# Side-chain replacements in a minibinder against Malassezia diphthamide biosynthesis protein 4

The target is diphthamide biosynthesis protein 4 from Malassezia.

Target sequence: MDAYAILGVAPTASLVEIRAAYLQLARVHHPDKQSGRTTSAEDERIREINHAYETLRDEHTRAVYDQSRADLLRKHATRTLRISEEVDLDAFELVDTPSMHFRYPCRCGQAYLLTPAQLADGIRQVPCTGCSETILVTWTDDDE

Starting binder: NPRRRRRRLRRRLRLLMRAFLLLFRERMPEEYEEYMRDVDEDDDEAMMRLMRRMAEEHPRFRRLYNIVRRAWRRVQ

Backbone model:
Amino acid sequence: MDAYAILGVAPTASLVEIRAAYLQLARVHHPDKQSGRTTSAEDERIREINHAYETLRDEHTRAVYDQSRADLLRKHATRTLRISEEVDLDAFELVDTPSMHFRYPCRCGQAYLLTPAQLADGIRQVPCTGCSETILVTWTDDDE
Amino acid sequence: NPRRRRRRLRRRLRLLMRAFLLLFRERMPEEYEEYMRDVDEDDDEAMMRLMRRMAEEHPRFRRLYNIVRRAWRRVQ
Repeated sequence: MDAYAILGVAPTASLVEIRAAYLQLARVHHPDKQSGRTTSAEDERIREINHAYETLRDEHTRAVYDQSRADLLRKHATRTLRISEEVDLDAFELVDTPSMHFRYPCRCGQAYLLTPAQLADGIRQVPCTGCSETILVTWTDDDE
Repeated sequence: NPRRRRRRLRRRLRLLMRAFLLLFRERMPEEYEEYMRDVDEDDDEAMMRLMRRMAEEHPRFRRLYNIVRRAWRRVQ
């Protein structure tokens, strides 16, 4: 579980905010405040809270943690995008309708649709309208 | 058949030119009216010069203009 999420703060939180969040959580989960026996789940939560704070309170360890966290987020984002094929824009049919769009057939029987607005805005990753497949649209830029 | 291929390239060019102009009109309707006031829409060279100027003055359209220009070059 993410250390910022354990403390309930944004990843951009200041050290002052991190310490304040930690102290509030420490007060809520303090054994004397609970007036009795803690469960193994409560003990685990206290350890998580303490470990998250130890990670984030020091500027050096926080910087190492943030780099590792950013790396994991990039890897996760890459895994959720499945580029099945690279397709040149010349292979798209340009559909002559009042709204105009490019169309390329998907193996699932539906299609990839790309509008002139999306092209102008630099969109190159186009999901199928009917399945989870995504293609990367390429074109030759002659303006070098 | 070379004649059939060239006819398809011209059709694609005309559709791309229309796509450029429709998007420009949608996003910048007053500027579109100014650009289009004195142009001969049947003169493809004049239209290409106009669209080049539109993309030079409004860089957000340069990517789409480059796609139209590539299609223009293939017809020549």

All structures and outcomes here were computed from predicted complexes, not measured.

Step 1. Arginine 18 to lysine, leucine 22 to isoleucine, leucine 23 to tyrosine and arginine 60 to lysine gave predicted binding that paralleled the starting design. On the binder's first helix, Lys18 kept the salt bridge to target Asp96, Ile22 settled against Met100, and Tyr23 extended its reach from Ala117 to Pro116 and Ala120. Lys60, on the fourth helix, still only grazed the target. The start remained the current lead.

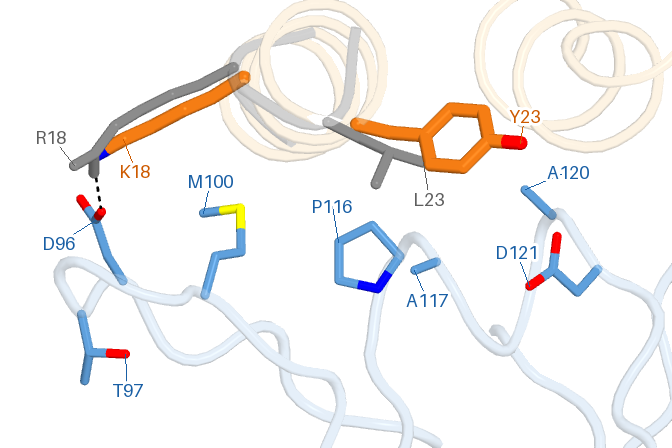
Leucine 23 to tyrosine and arginine 18 to lysine near target Asp96, Met100, Pro116, Ala117 and Ala120, with old side chains gray, new ones orange and target residues blue. Dashes in these pictures mark polar contacts in a single prediction; the text follows the consensus of the predictions, so the two can differ.

Step 2. With asparagine 1 to serine, the complex was predicted to bind about as tightly as the current lead. Neither residue at the binder's tip made lasting contact with the target, and the replacement was dropped.

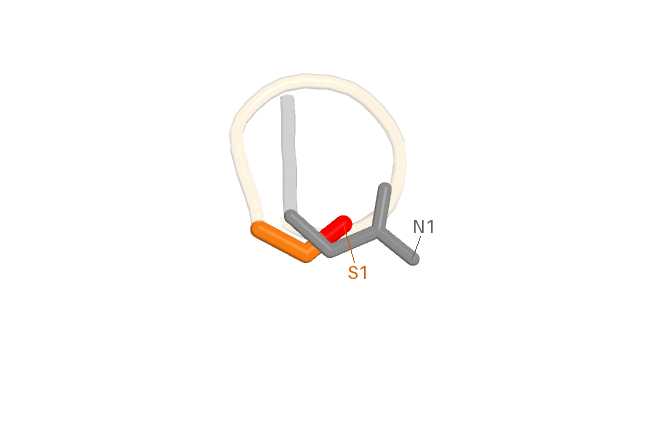
Asparagine 1 to serine, with no target residue close enough to draw.

Step 3. Modelling suggested that leucine 15 to methionine, arginine 27 to lysine, arginine 62 to glycine and arginine 69 to glutamate together hindered recognition. Met15 kept target Leu94 but lost Asp96 and Met100, while Lys27 gave up the salt bridge to Asp121. Positions 62 and 69 lost faint contacts with the target's acidic tail. The cost could not be pinned on any one replacement, and none was kept.

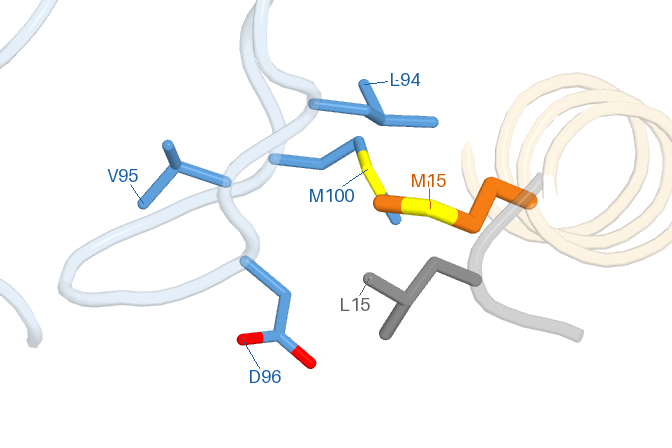
Leucine 15 to methionine beside target Leu94, Asp96 and Met100.

Step 4. Introducing leucine 22 to glutamine raised predicted binding. The leucine had only skimmed target Pro98 and Met100, and the glutamine lay loosely near Arg45. Further along the first helix, binder Arg25 gained a hydrogen bond to the backbone of target Val28, and binder Glu26 bonded to His29. A polar residue may have suited this partly exposed spot, with the benefit arising indirectly. This became the current lead.

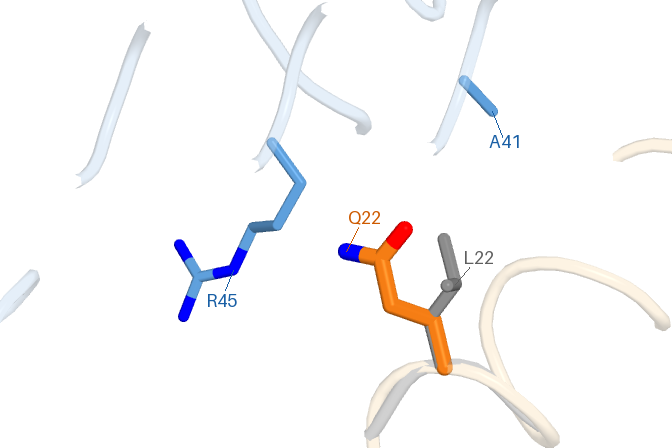
Leucine 22 to glutamine near target Ala41 and Arg45, with the old binder laid onto the new pose.

Step 5. Aspartate 42 to glutamate basically left predicted binding as it was. Both acids sat in a binder loop clear of the target. Binder Asn66 and Arg69 lost hydrogen bonds to the target's tail at no evident cost, and the current lead stood.

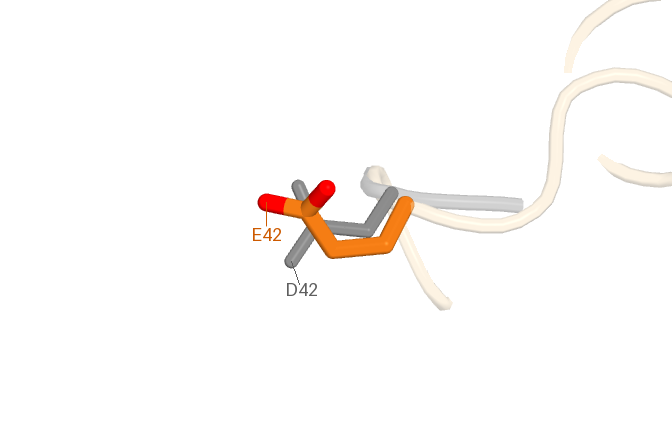
Aspartate 42 to glutamate, with no target residue within drawing range.

Step 6. With isoleucine 67 to valine, the modelled binder performed like the current lead. The shorter side chain on the fourth helix still met target Leu89 and Leu119 but no longer reached Trp139. A smaller hydrophobic residue apparently sufficed, though it was not adopted.

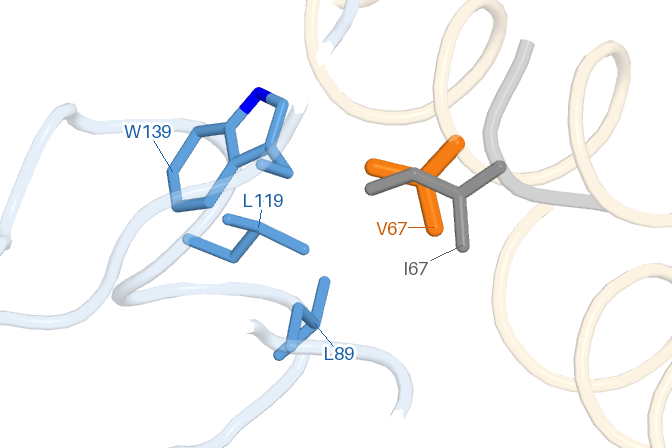
Isoleucine 67 to valine among target Leu89, Leu119 and Trp139.

Step 7. The leucine 23 to glutamate variant underperformed the current lead in predicted binding. Glu23 kept target Ala117 and added Pro116, but these nonpolar neighbors offer a charge little compensation for lost water. That mismatch was a plausible cause, since uncharged tyrosine had been tolerated in step 1. Leu23 stayed.

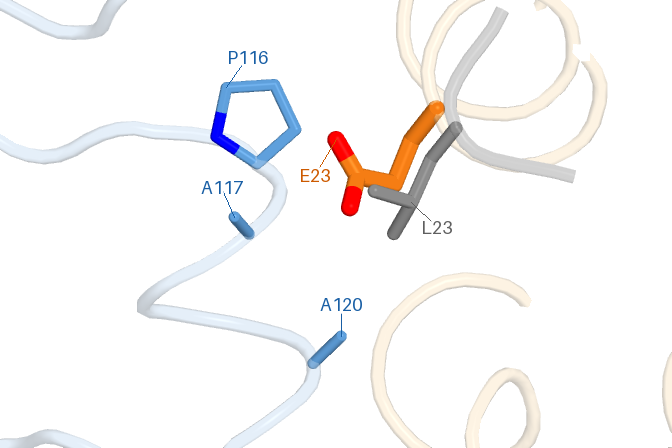
Leucine 23 to glutamate against target Pro116, Ala117 and Ala120.

Step 8. After arginine 70 to asparagine, the complex was expected to bind about as tightly as the current lead. Arg70, on the fourth helix, had formed a salt bridge with target Asp90 and rested against Thr140. Asn70 instead hydrogen-bonded to the Thr140 backbone, perhaps an even trade. The arginine was retained.

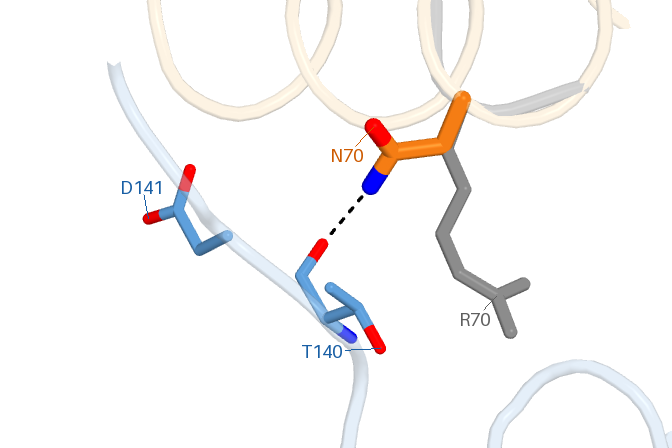
Asparagine replacing arginine 70 near target Thr140 and Asp141, with the old binder laid onto the new pose.

Step 9. The model suggested that asparagine 66 to tryptophan hindered recognition. The asparagine had hydrogen-bonded to target Asp141 and Asp143, whereas the tryptophan merely brushed Asp141 and Asp142. A bulky ring probably suited this charged tail poorly. Lost bonds alone were a weak explanation, because Asn66 had shed them harmlessly in step 5. The replacement was discarded.

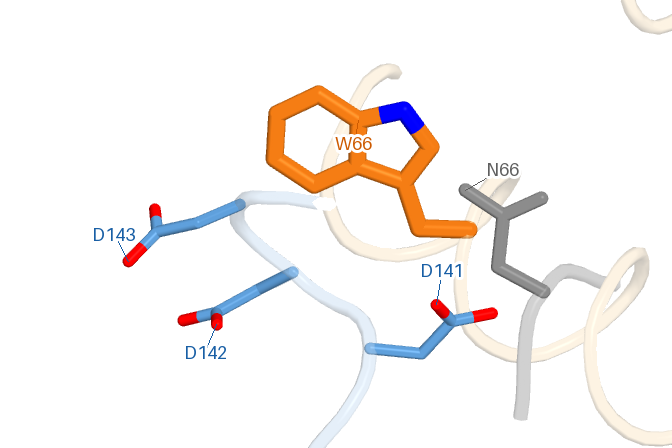
Asparagine 66 to tryptophan beside target Asp141, Asp142 and Asp143.

Step 10. Introducing arginine 18 to tyrosine lowered predicted binding. The ring kept contact with target Met100 but could not reproduce the salt bridge to Asp96. Since lysine had been tolerated in step 1, the position seemed to prefer a flexible, positive side chain. Arg18 stayed.

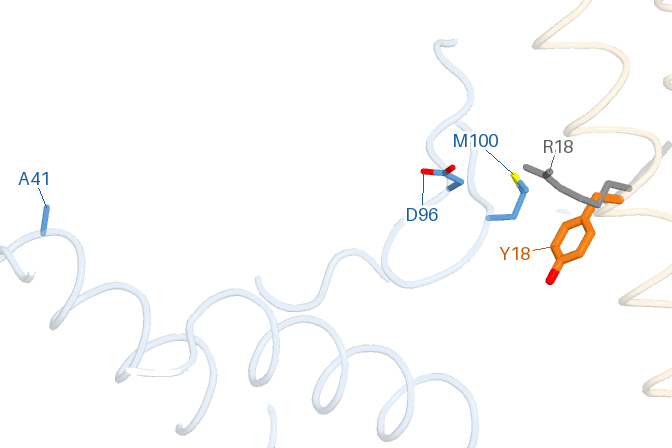
Arginine 18 to tyrosine near target Ala41, Asp96 and Met100.

Step 11. Tyrosine 35 to glutamate boosted predicted binding. Neither residue on the second helix engaged the target, so local contacts did not explain the gain. Elsewhere, binder Gln22 formed a hydrogen bond to the backbone of target Met100, binder Arg12 settled against Asp90 and Leu94, and binder Arg25 let go of Val28. This variant took over as the current lead.

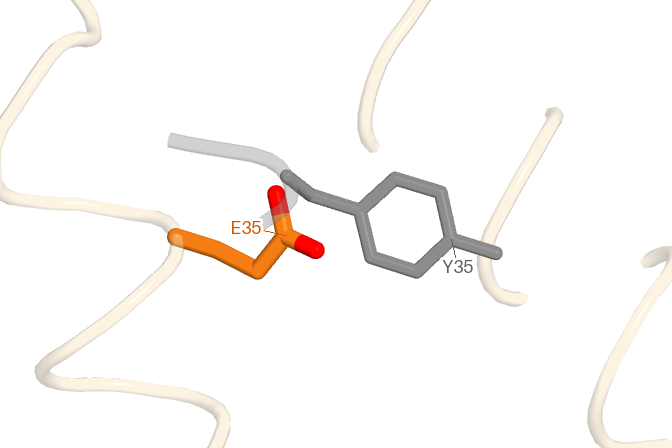
Tyrosine 35 to glutamate, with no target residue near enough to show.

Step 12. With alanine 19 to leucine, the binder was predicted to underperform the current lead. Alanine had touched only target Pro116, while leucine also reached Met100, His101 and Phe102. Binder Leu23 meanwhile lost contact with Ala120, suggesting that the extra bulk disturbed the seating of the first helix. Ala19 was retained.

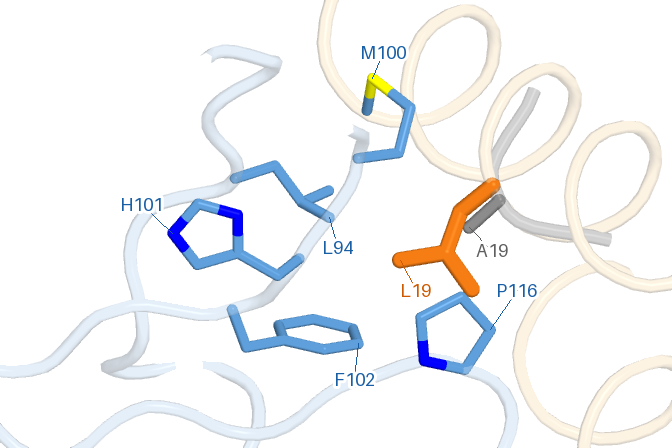
Alanine 19 to leucine among target Met100, His101, Phe102 and Pro116.

Step 13. A variant combining glutamate 34 to arginine, arginine 60 to valine, arginine 63 to phenylalanine and leucine 64 to valine outperformed the current lead in predicted binding. Arg63 had hydrogen-bonded to the backbone of target Ala120 and, in the starting design, sat near the like charge of Arg124. Phe63 instead lay against Leu119, Arg124 and Trp139, where a ring could bury nonpolar surface without repulsion. Val60 and Val64 remained marginal contacts, and Arg34 stayed off the interface. Phe63 was the likeliest contributor, but it was never tested alone. All four were carried forward.

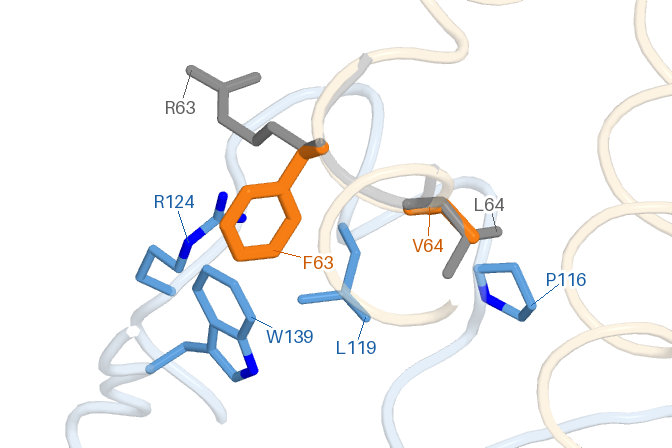
Arginine 63 to phenylalanine and leucine 64 to valine near target Pro116, Leu119, Arg124 and Trp139, with the old binder laid onto the new pose.

Step 14. With arginine 12 to isoleucine, glutamine 22 to tryptophan, phenylalanine 63 to aspartate and arginine 74 to lysine, the complex was predicted to bind far less tightly than the current lead. The variant could not be placed reliably, so its contacts were unknown. Arg12 had hydrogen-bonded to the backbone of target Leu89 and Phe92, which isoleucine's side chain cannot do. The set also removed Gln22's bonding partner role with Met100, swapped the ring beside Trp139 for a charge, and shortened the residue pairing with Asp90 and Asp142. Any of these could have mattered, and all were dropped.

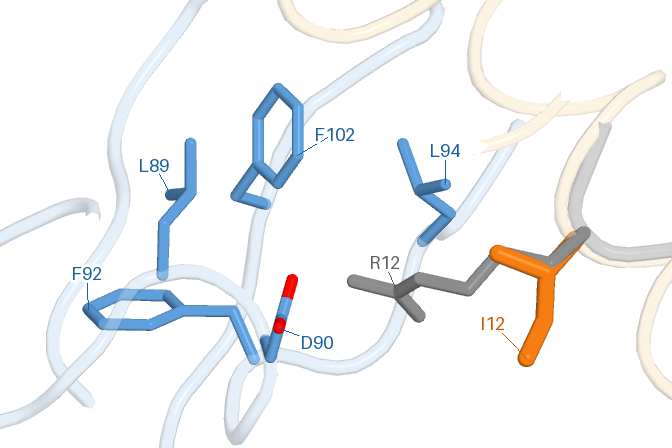
Arginine 12 to isoleucine near target Leu89, Asp90, Phe92 and Leu94, with the variant laid onto the earlier design's pose.

Step 15. Modelling suggested that leucine 15 to serine did not appreciably affect recognition. Serine kept target Leu94 but lost Met100, and binder Arg18 lost its salt bridge to Asp96. That bridge therefore looked dispensable here, so its loss may not have been the whole story in step 10. The current lead stood.

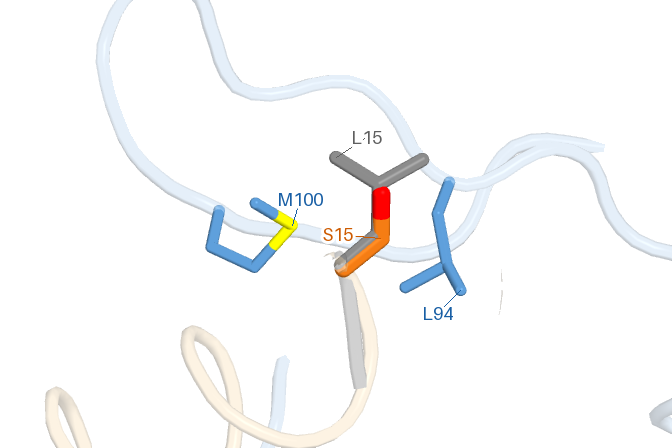
Leucine 15 to serine beside target Leu94 and Met100.

Step 16. Introducing proline 29 to leucine left predicted binding intact. Neither residue on the second helix held a consistent contact with the target, and the replacement was not kept.

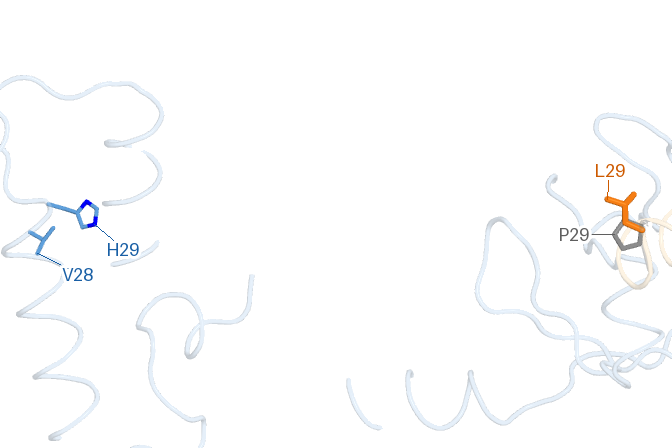
Proline 29 to leucine, with target Val28 and His29 nearby.

The best design came from step 13 and carried Gln22, Arg34, Glu35, Val60, Phe63 and Val64. Its predicted binding was far better than the start's, with a confidently modelled interface.

Final binder: NPRRRRRRLRRRLRLLMRAFLQLFRERMPEEYEREMRDVDEDDDEAMMRLMRRMAEEHPVFRFVYNIVRRAWRRVQ

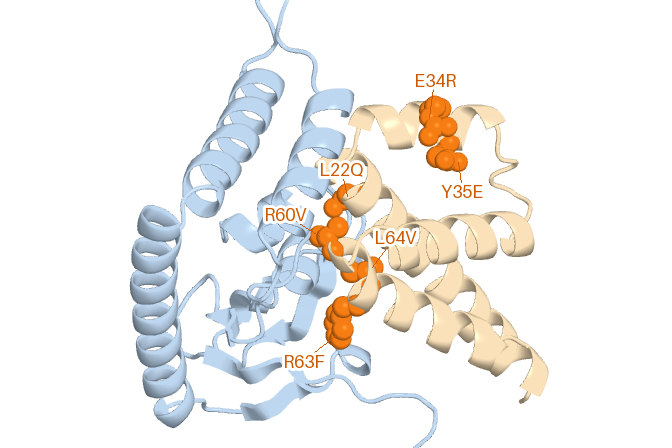
The final complex, with the target pale blue, the binder pale orange and side chains that differ from the start as orange spheres.

The predictions favored an interface carried by the binder's first and fourth helices. On the first, they favored small Ala19 against target Pro116, an uncharged residue at 23 over Pro116, Ala117 and Ala120, polar Gln22 and a positive side chain at 18. The best design also kept Arg12 bonded to the target backbone, Leu16 against Leu94 and Phe102, and Arg27 paired with Asp121, though none was tested alone.

On the fourth helix, the favored arrangement put aromatic Phe63 and a hydrophobic residue at 67 against the target's Leu89, Leu119 and Trp139 patch. Small, polar Asn66 and the arginines at 70, 73 and 74 bordered it, the arginines pairing with target Asp90, Asp141 and Asp142. Binder positions 15 and 70 tolerated smaller polar residues, and Glu35 helped from outside the interface. The predictions argued against bulk at 19, an acid at 23, and large aromatic rings at 18 or 66.